Designing a nanobody against a Rhizobium meliloti DUF4142 protein

The target is a DUF4142 domain-containing protein from Rhizobium meliloti.

Target sequence: MDEKHAAELEKLRNAQGEQFDAAYVQAQLAAHQEALKLLQTYAQGGDSEPLKAHAAKTAPVVQGHLEHAQKLSGG

Starting nanobody, numbered sequentially along the chain: QVQLQESGGGLVEAGGSLRLSCLGSGLVSSIVVRGWFRQAPGKEREFVASIIIITGNTNYADSVKGRFTISRDNAKNTVYLQMSSLKPEDTAVYYCAGALDSGRTVWGQGTQVTVSS

Computed backbone of the complex, before any changes:
């Protein structure tokens, strides 16, 4: 998850009660966790070097932002 | 199965603009990176641009930076390539691509872009 998506999740936690949806936030976190897993897999074994390189470059950034967002939501 | 279909190619004058579309169908949720490649006559297929679907993060070949923009519409399962300031050397068949969780890349059939001088 990049910095923009981490910030988006934080904004959802600040929304008014009827706009806030814990299930929506958990679904977004789960979707980003799954996407990270796929990016890492393609970065290791993908058959297109430019797409593999893009996945490899982006995966650690997503991982760092996801870990940060998870700590904020759990805290 | 995942299928990709390009559209929007054609003949355009140098300096002009063209927008390519890549519609995905089938199990498109398994695609994490989508991109555009091109192949000019007598040359190898080369990378143009790519986008990480979940984040929107983009990457470009140096030859197209500042002139081409890749974007996505996840609701329509479509990726776009907006091409501006086109040059005769941009003439090629343009292919869209998707990186699958298996490590394979799926390719479209290609769309011809011809830039007249």
């Amino acid at each position: 998850m990049d910095e923009k998506h981490a910030a988006e999740l934080e904004k959802l936690r600040n929304a008014q009660g009827e706009q806030f949806d814990a299930a929506y936030v958990q679904a977004q976190l789960a979707a980003h966790q799954e996407a990270l897993k796929l990016l890492q897999t393609y970065a290791q074994g993908g058959d297109s070097e430019p797409l593999k390189a893009h996945a490899a470059k982006t995966a650690p950034v997503v991982q760092g932002h996801l870990e940060h967002a998870q700590k904020l939501s759990g805290g | 199965q995942v299928q990709l279909q390009e559209s929007g190619g054609g003949l355009v004058e140098a300096g002009g603009s063209l927008r390519l579309s890549c519609l995905g169908s089938g199990l498109v949720s398994s695609i994490v990176v989508r991109g555009w490649f091109r192949q000019a006559p007598g040359k190898e297929r080369e990378f143009v641009a790519s986008i990480i679907i979940i984040t929107g993060n983009t990457n470009y070949a140096d030859s197209v930076k500042g002139r081409f923009t890749i974007s996505r519409d996840n609701a329509k399962n479509t990726v776009y390539l907006q091409m501006s300031s086109l040059k005769p050397e941009d003439t090629a068949v343009y292919y869209c691509a998707g990186a699958l969780d298996s490590g394979r890349t799926v390719w479209g059939q290609g769309t011809q872009v011809t830039v007249s001088s």

All structures and binding effects described here are computed predictions rather than laboratory measurements.

With A99W+D101S+T105F, the predicted association of the binder with the target deteriorates sharply. In the starting design, our first parent, CDR3 residue Ala99 rests against target Tyr42, Asp101 meets target Leu38, and Thr105 hydrogen-bonds to target Tyr42 and Asp47. The variant cannot be placed reliably, but phenylalanine lacks threonine's hydroxyl, and tryptophan may be too bulky.

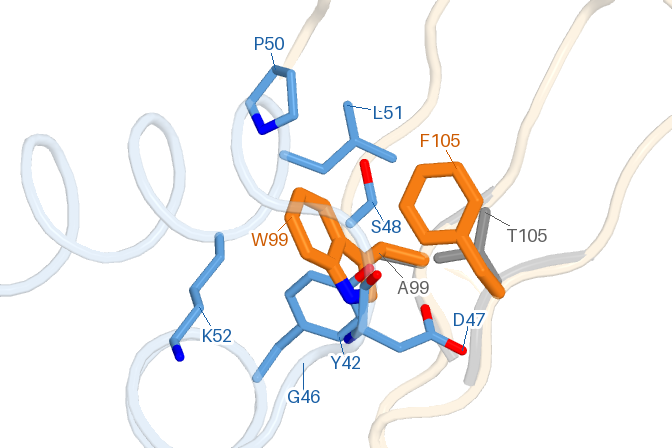
A99W+T105F overlaid on the parent's pose near target Tyr42, Asp47 and Leu51, with old side chains gray, new ones orange and target residues blue. Throughout, dashed lines are the polar contacts of just the one model drawn; the text counts only contacts that most of the models share.

Given R104D, the variant is expected to surpass the parent in binding, and it becomes the new parent. Binder Arg104 only grazes target Tyr42 and Asp47, while the new aspartate sits near Asp47. Like charges should repel, so the contacts do not explain the gain.

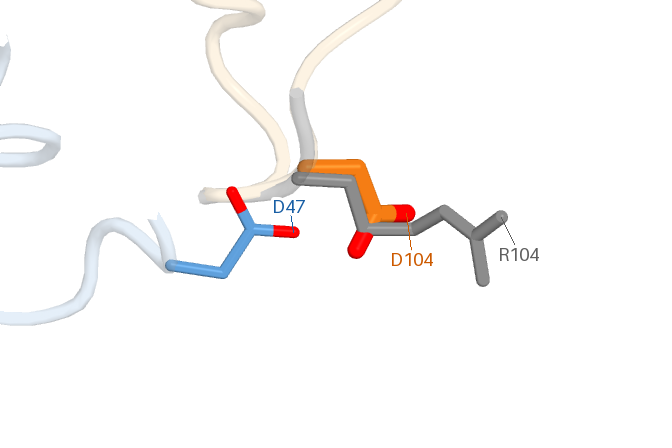
R104D beside target Asp47.

V32L+N57D+A99V leaves the modelled hold on the target much looser. Binder Leu32 loses valine's contact with target Leu39, and Asp57 loses asparagine's hydrogen bond to target Thr58. Val99 reaches target Leu51, but binder Val33 lets go of it, and the backbone bond from binder Gly103 to target Asp47 disappears. Any of these losses could matter.

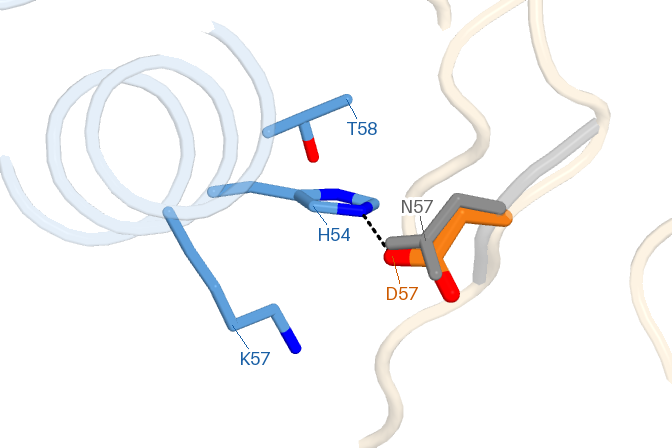
N57D near target His54, Lys57 and Thr58.

With N57S+G103H, predicted association improves, and both replacements are kept. Binder Ser57 retains hydrogen bonding to target His54 but not Thr58, suggesting that the Thr58 bond is dispensable. His103 preserves the backbone bond to target Asp47 and adds packing against it. Neighbouring Ser102 engages target Thr41 and Gly46, although Asp101 leaves target Leu38. A closer CDR3 fit may account for the gain.

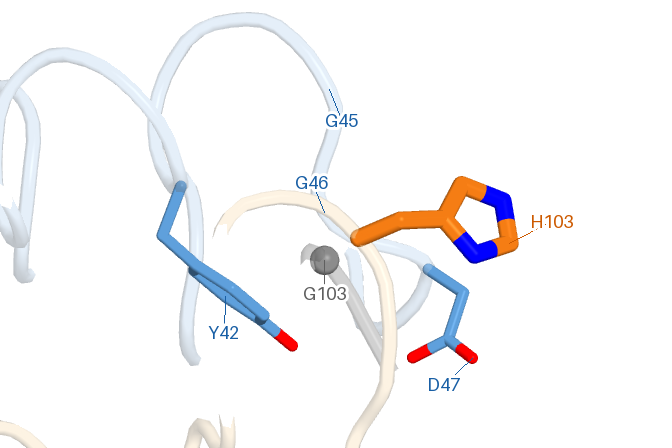
G103H beside target Tyr42, Gly45, Gly46 and Asp47.

Given S30T+I52L, the variant is expected to fall short of the parent in binding. Binder position 30 hardly reaches target Leu38 either way, and Leu52 meets the same target residues as isoleucine: Leu39, His54 and Thr58. The contacts offer no clear explanation.

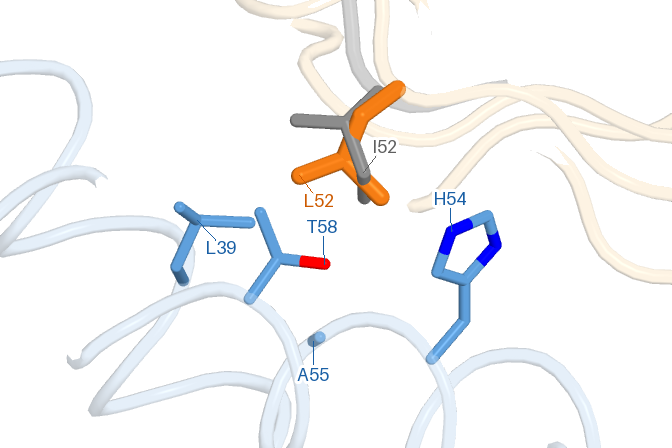
I52L among target Leu39, His54 and Thr58.

I51N leaves the predicted hold far looser. Either side chain only brushes target His54, yet binder Ser57 loses its backbone hydrogen bond to that histidine, while binder Thr55 gains contact with target Thr58. The hydrophobic isoleucine may support CDR2 from within, a role that polar asparagine would fill poorly.

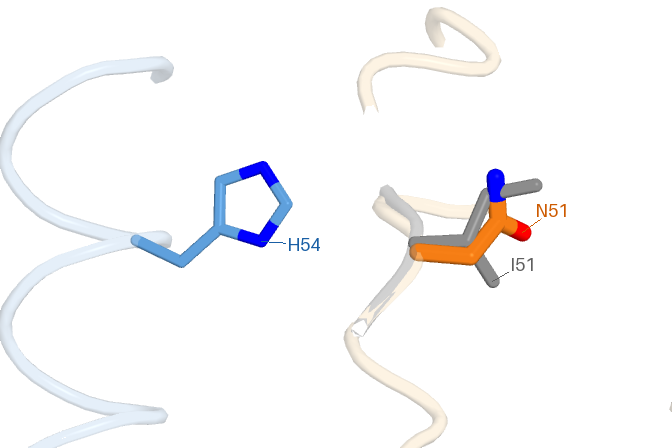
I51N near target His54.

With I54H, the computed association weakens. Binder Ile54 lies against target His32 and Ala35, whereas the histidine keeps only Ala35. Farther away, binder Ser102 releases target Thr41 and Gly46 as Asp101 regains target Leu38, so the cost may not be purely local.

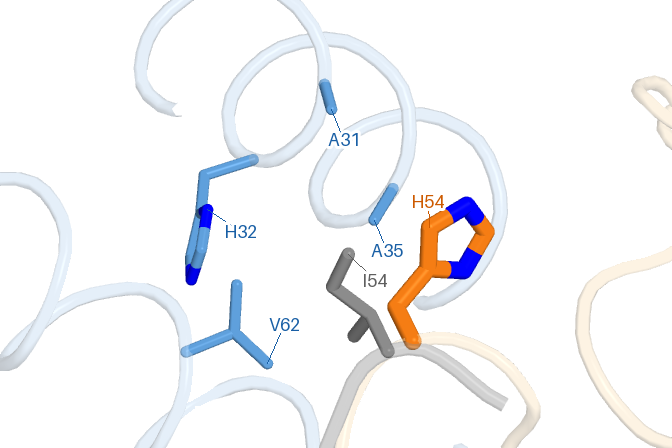
I54H near target Ala31, His32, Ala35 and Val62.

Given V32A+D101P+D104R, the variant is expected to bind better than the parent, and it takes over that role. Binder Ala32 gives up target Ala35 but keeps Leu38 and Leu39. Pro101 sets its nonpolar ring against target Leu38, and restoring Arg104 removes the like charge beside target Asp47. Although binder Ser102 loses its contacts, Val33 gains target Ala55, Ile54 gains target Ala31, and His103 hydrogen-bonds to the backbone of target Thr41. The fit seems snugger, but no single replacement can take the credit.

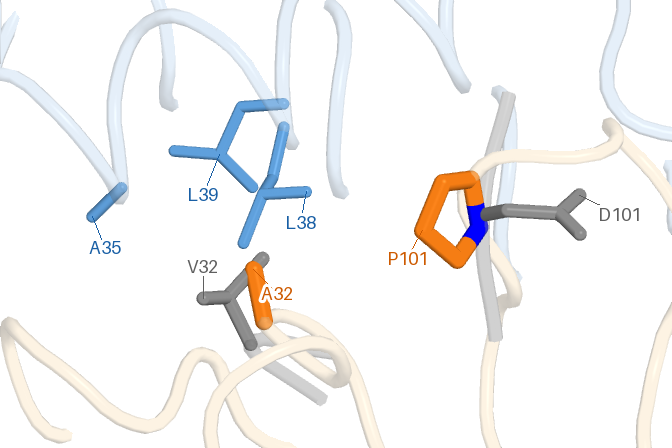
V32A+D101P beside target Ala35, Leu38 and Leu39.

I51V+I52Y+N59S loosens the modelled hold considerably. The larger binder Tyr52 reaches target Ala35 and Val62 but leaves His54. Ser59 lacks asparagine's hydrogen bond to target Lys57, and binder Val33 trades target Leu51 for His54. Both crowding and the missing bond are plausible causes.

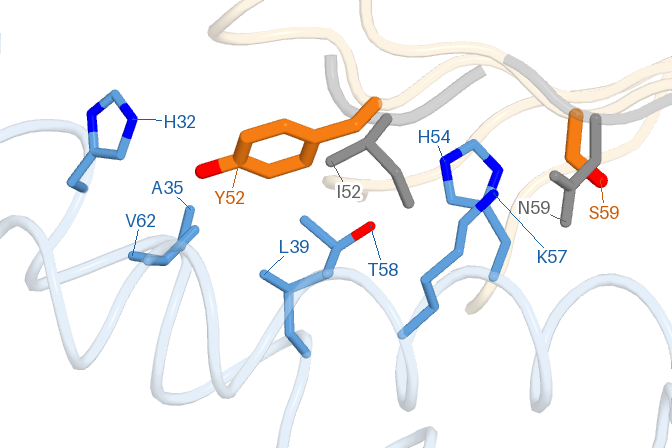
I52Y+N59S among target Ala35, Leu39, His54, Lys57, Thr58 and Val62.

With S29G+A32T+N59Y, predicted association deteriorates greatly. Binder Gly29 gives up only marginal contacts, while Thr32 brings a polar hydroxyl to the hydrophobic patch of target Leu38 and Leu39. Tyr59 still touches target His54, but the bond to target Lys57 is again missing, hinting that it matters. Binder Ile54 also loses target Ala31.

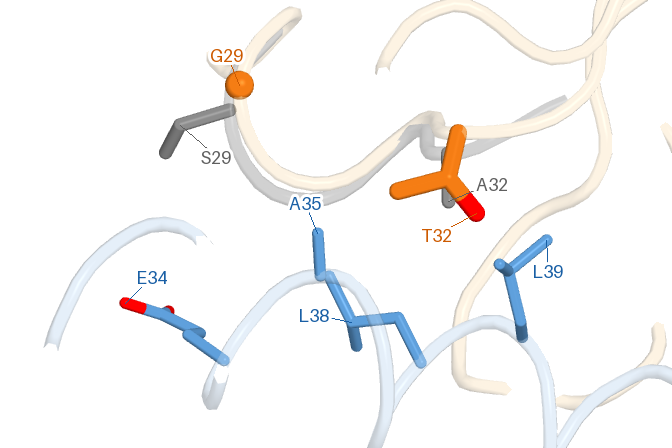
S29G+A32T near target Glu34, Ala35, Leu38 and Leu39.

Given I54H on the present parent, the variant is expected to bind about equally well, and the parent stays. This time histidine keeps all of isoleucine's partners, target Ala31, His32 and Ala35, and adds Val62. Compare the earlier I54H step: the effect of a replacement depends on the sequence around it.

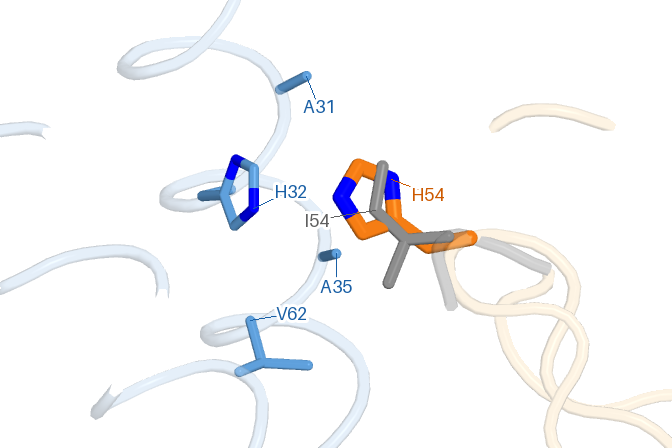
I54H beside target Ala31, His32, Ala35 and Val62.

N59T+A99V+H103T leaves the computed hold much weaker. Binder Thr59 hydrogen-bonds to target His54 instead of Lys57. Thr103 keeps the backbone bond to target Asp47 but loses histidine's bonds to the backbone of target Thr41 and Gly45, perhaps for lack of reach. Val99 again touches target Leu51, and binder Val33 loses target Ala55.

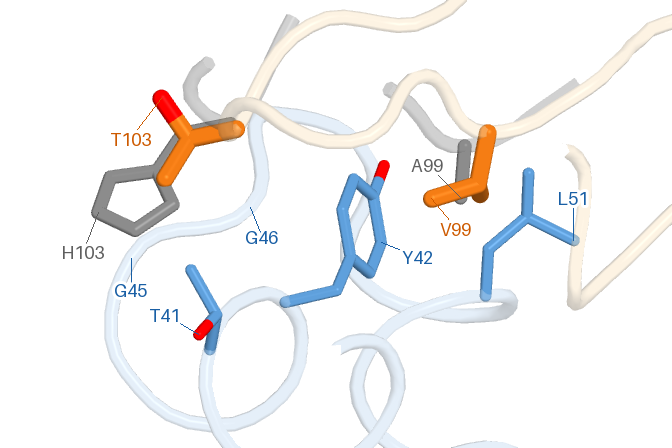
A99V+H103T near target Thr41, Tyr42, Gly45, Gly46 and Leu51.

With V33A+S57G+A99G, predicted association seems to hold, and the parent is retained. The smaller residues largely give up packing against target Leu51, Ala55 and Tyr42, along with position 57's hydrogen bonds to target His54. The contacts do not explain why this costs so little, a reminder that a visible contact need not be essential.

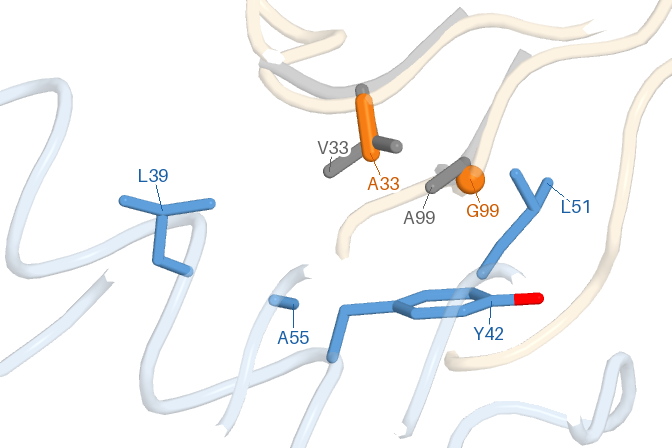
V33A+A99G near target Tyr42, Leu51 and Ala55.

Given I31A+A97I+A99L, binding is expected to fall far short of the parent's. Binder Ala31 loses a faint contact, Ile97 meets target Leu51, and Leu99 spans target Leu38 and Tyr42. The binder shifts: His103 reaches target Leu38, but Ala32 leaves target Leu39 and Val33 leaves target Leu51 and Ala55. Added bulk in CDR3 may be pushing CDR1 away.

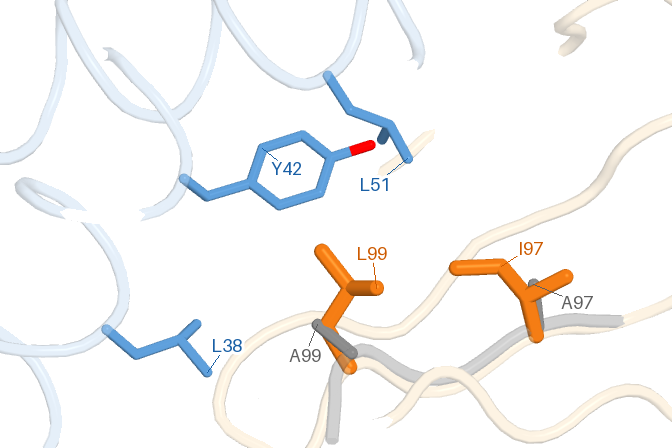
A97I+A99L near target Leu38, Tyr42 and Leu51, with the parent overlaid on the new pose.

A32K+V33I+A99S leaves the predicted hold looser. Binder Lys32 forms a salt bridge with target Glu34, Ile33 adds target Leu39 and Tyr42, and Ser99 stays against Tyr42. However, binder His103 loses its bond to target Thr41 and its contact with Gly46, which may outweigh the additions.

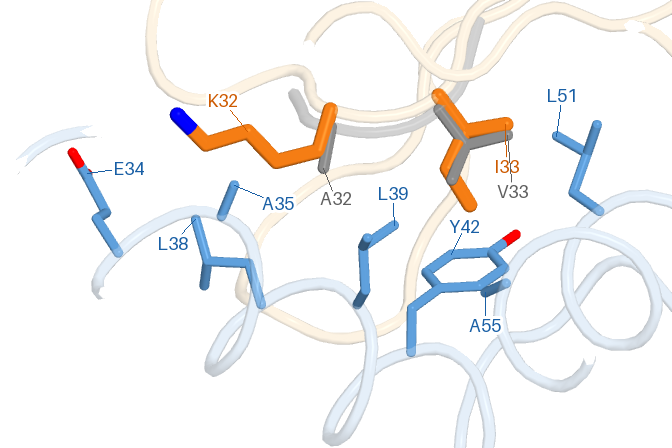
A32K+V33I among target Glu34, Leu38, Leu39, Tyr42 and Leu51.

With I52V+I54H, modelled association is about unchanged, and neither replacement is kept. Binder Val52 preserves contact with target Leu39, His54 and Thr58, and the new histidine again adds target Val62. Valine shares isoleucine's branching near the backbone, which may suit this site.

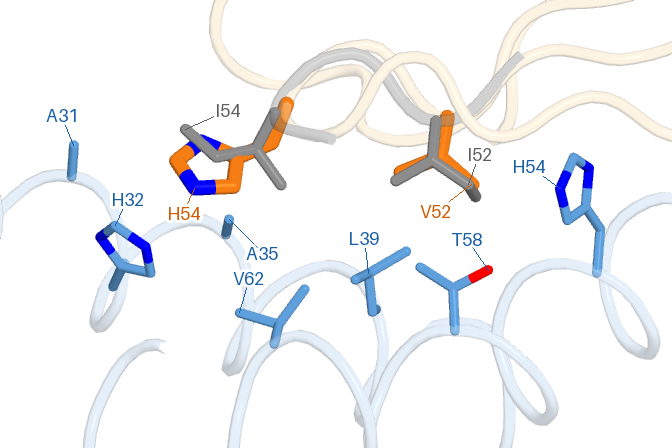
I52V+I54H near target His32, Ala35, Leu39, His54, Thr58 and Val62.

The best design overall carries V32A+N57S+D101P+G103H, with position 104 back to arginine. Its interface is modelled with confidence, and it is predicted to bind far better than the starting nanobody.

Final sequence: QVQLQESGGGLVEAGGSLRLSCLGSGLVSSIAVRGWFRQAPGKEREFVASIIIITGSTNYADSVKGRFTISRDNAKNTVYLQMSSLKPEDTAVYYCAGALPSHRTVWGQGTQVTVSS

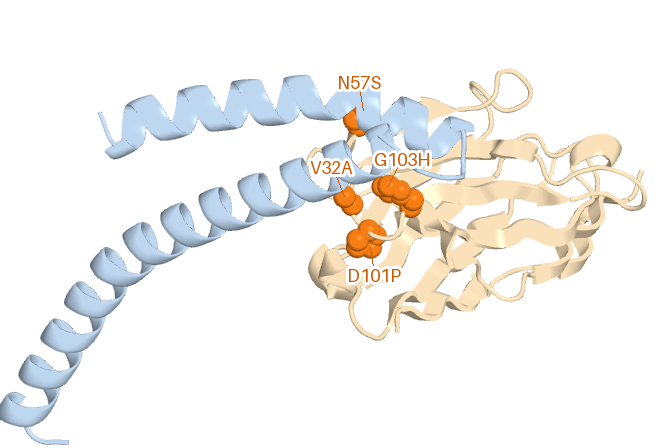
The final complex, with the target pale blue, the binder pale orange and side chains that differ from the start as orange spheres.

The predictions favor compact nonpolar side chains against this target's helices: binder Ala32 and Pro101 on the patch around target Leu38, and isoleucine or valine at binder position 52 against target Leu39, His54 and Thr58. Binder position 54 takes isoleucine or, in the final background, histidine. Framework Phe37 and Phe47 cover target Pro50, though neither is varied.

Among polar contacts, they favor binder His103 along the target backbone at Thr41, Gly45 and Asp47, Thr105 bonded to target Tyr42 and Asp47, and Asn59 bonded to target Lys57. They argue against polar asparagine in place of binder Ile51 and, on the less direct evidence of combined replacements, against leucine or tyrosine at position 52 and anything larger than alanine at position 99.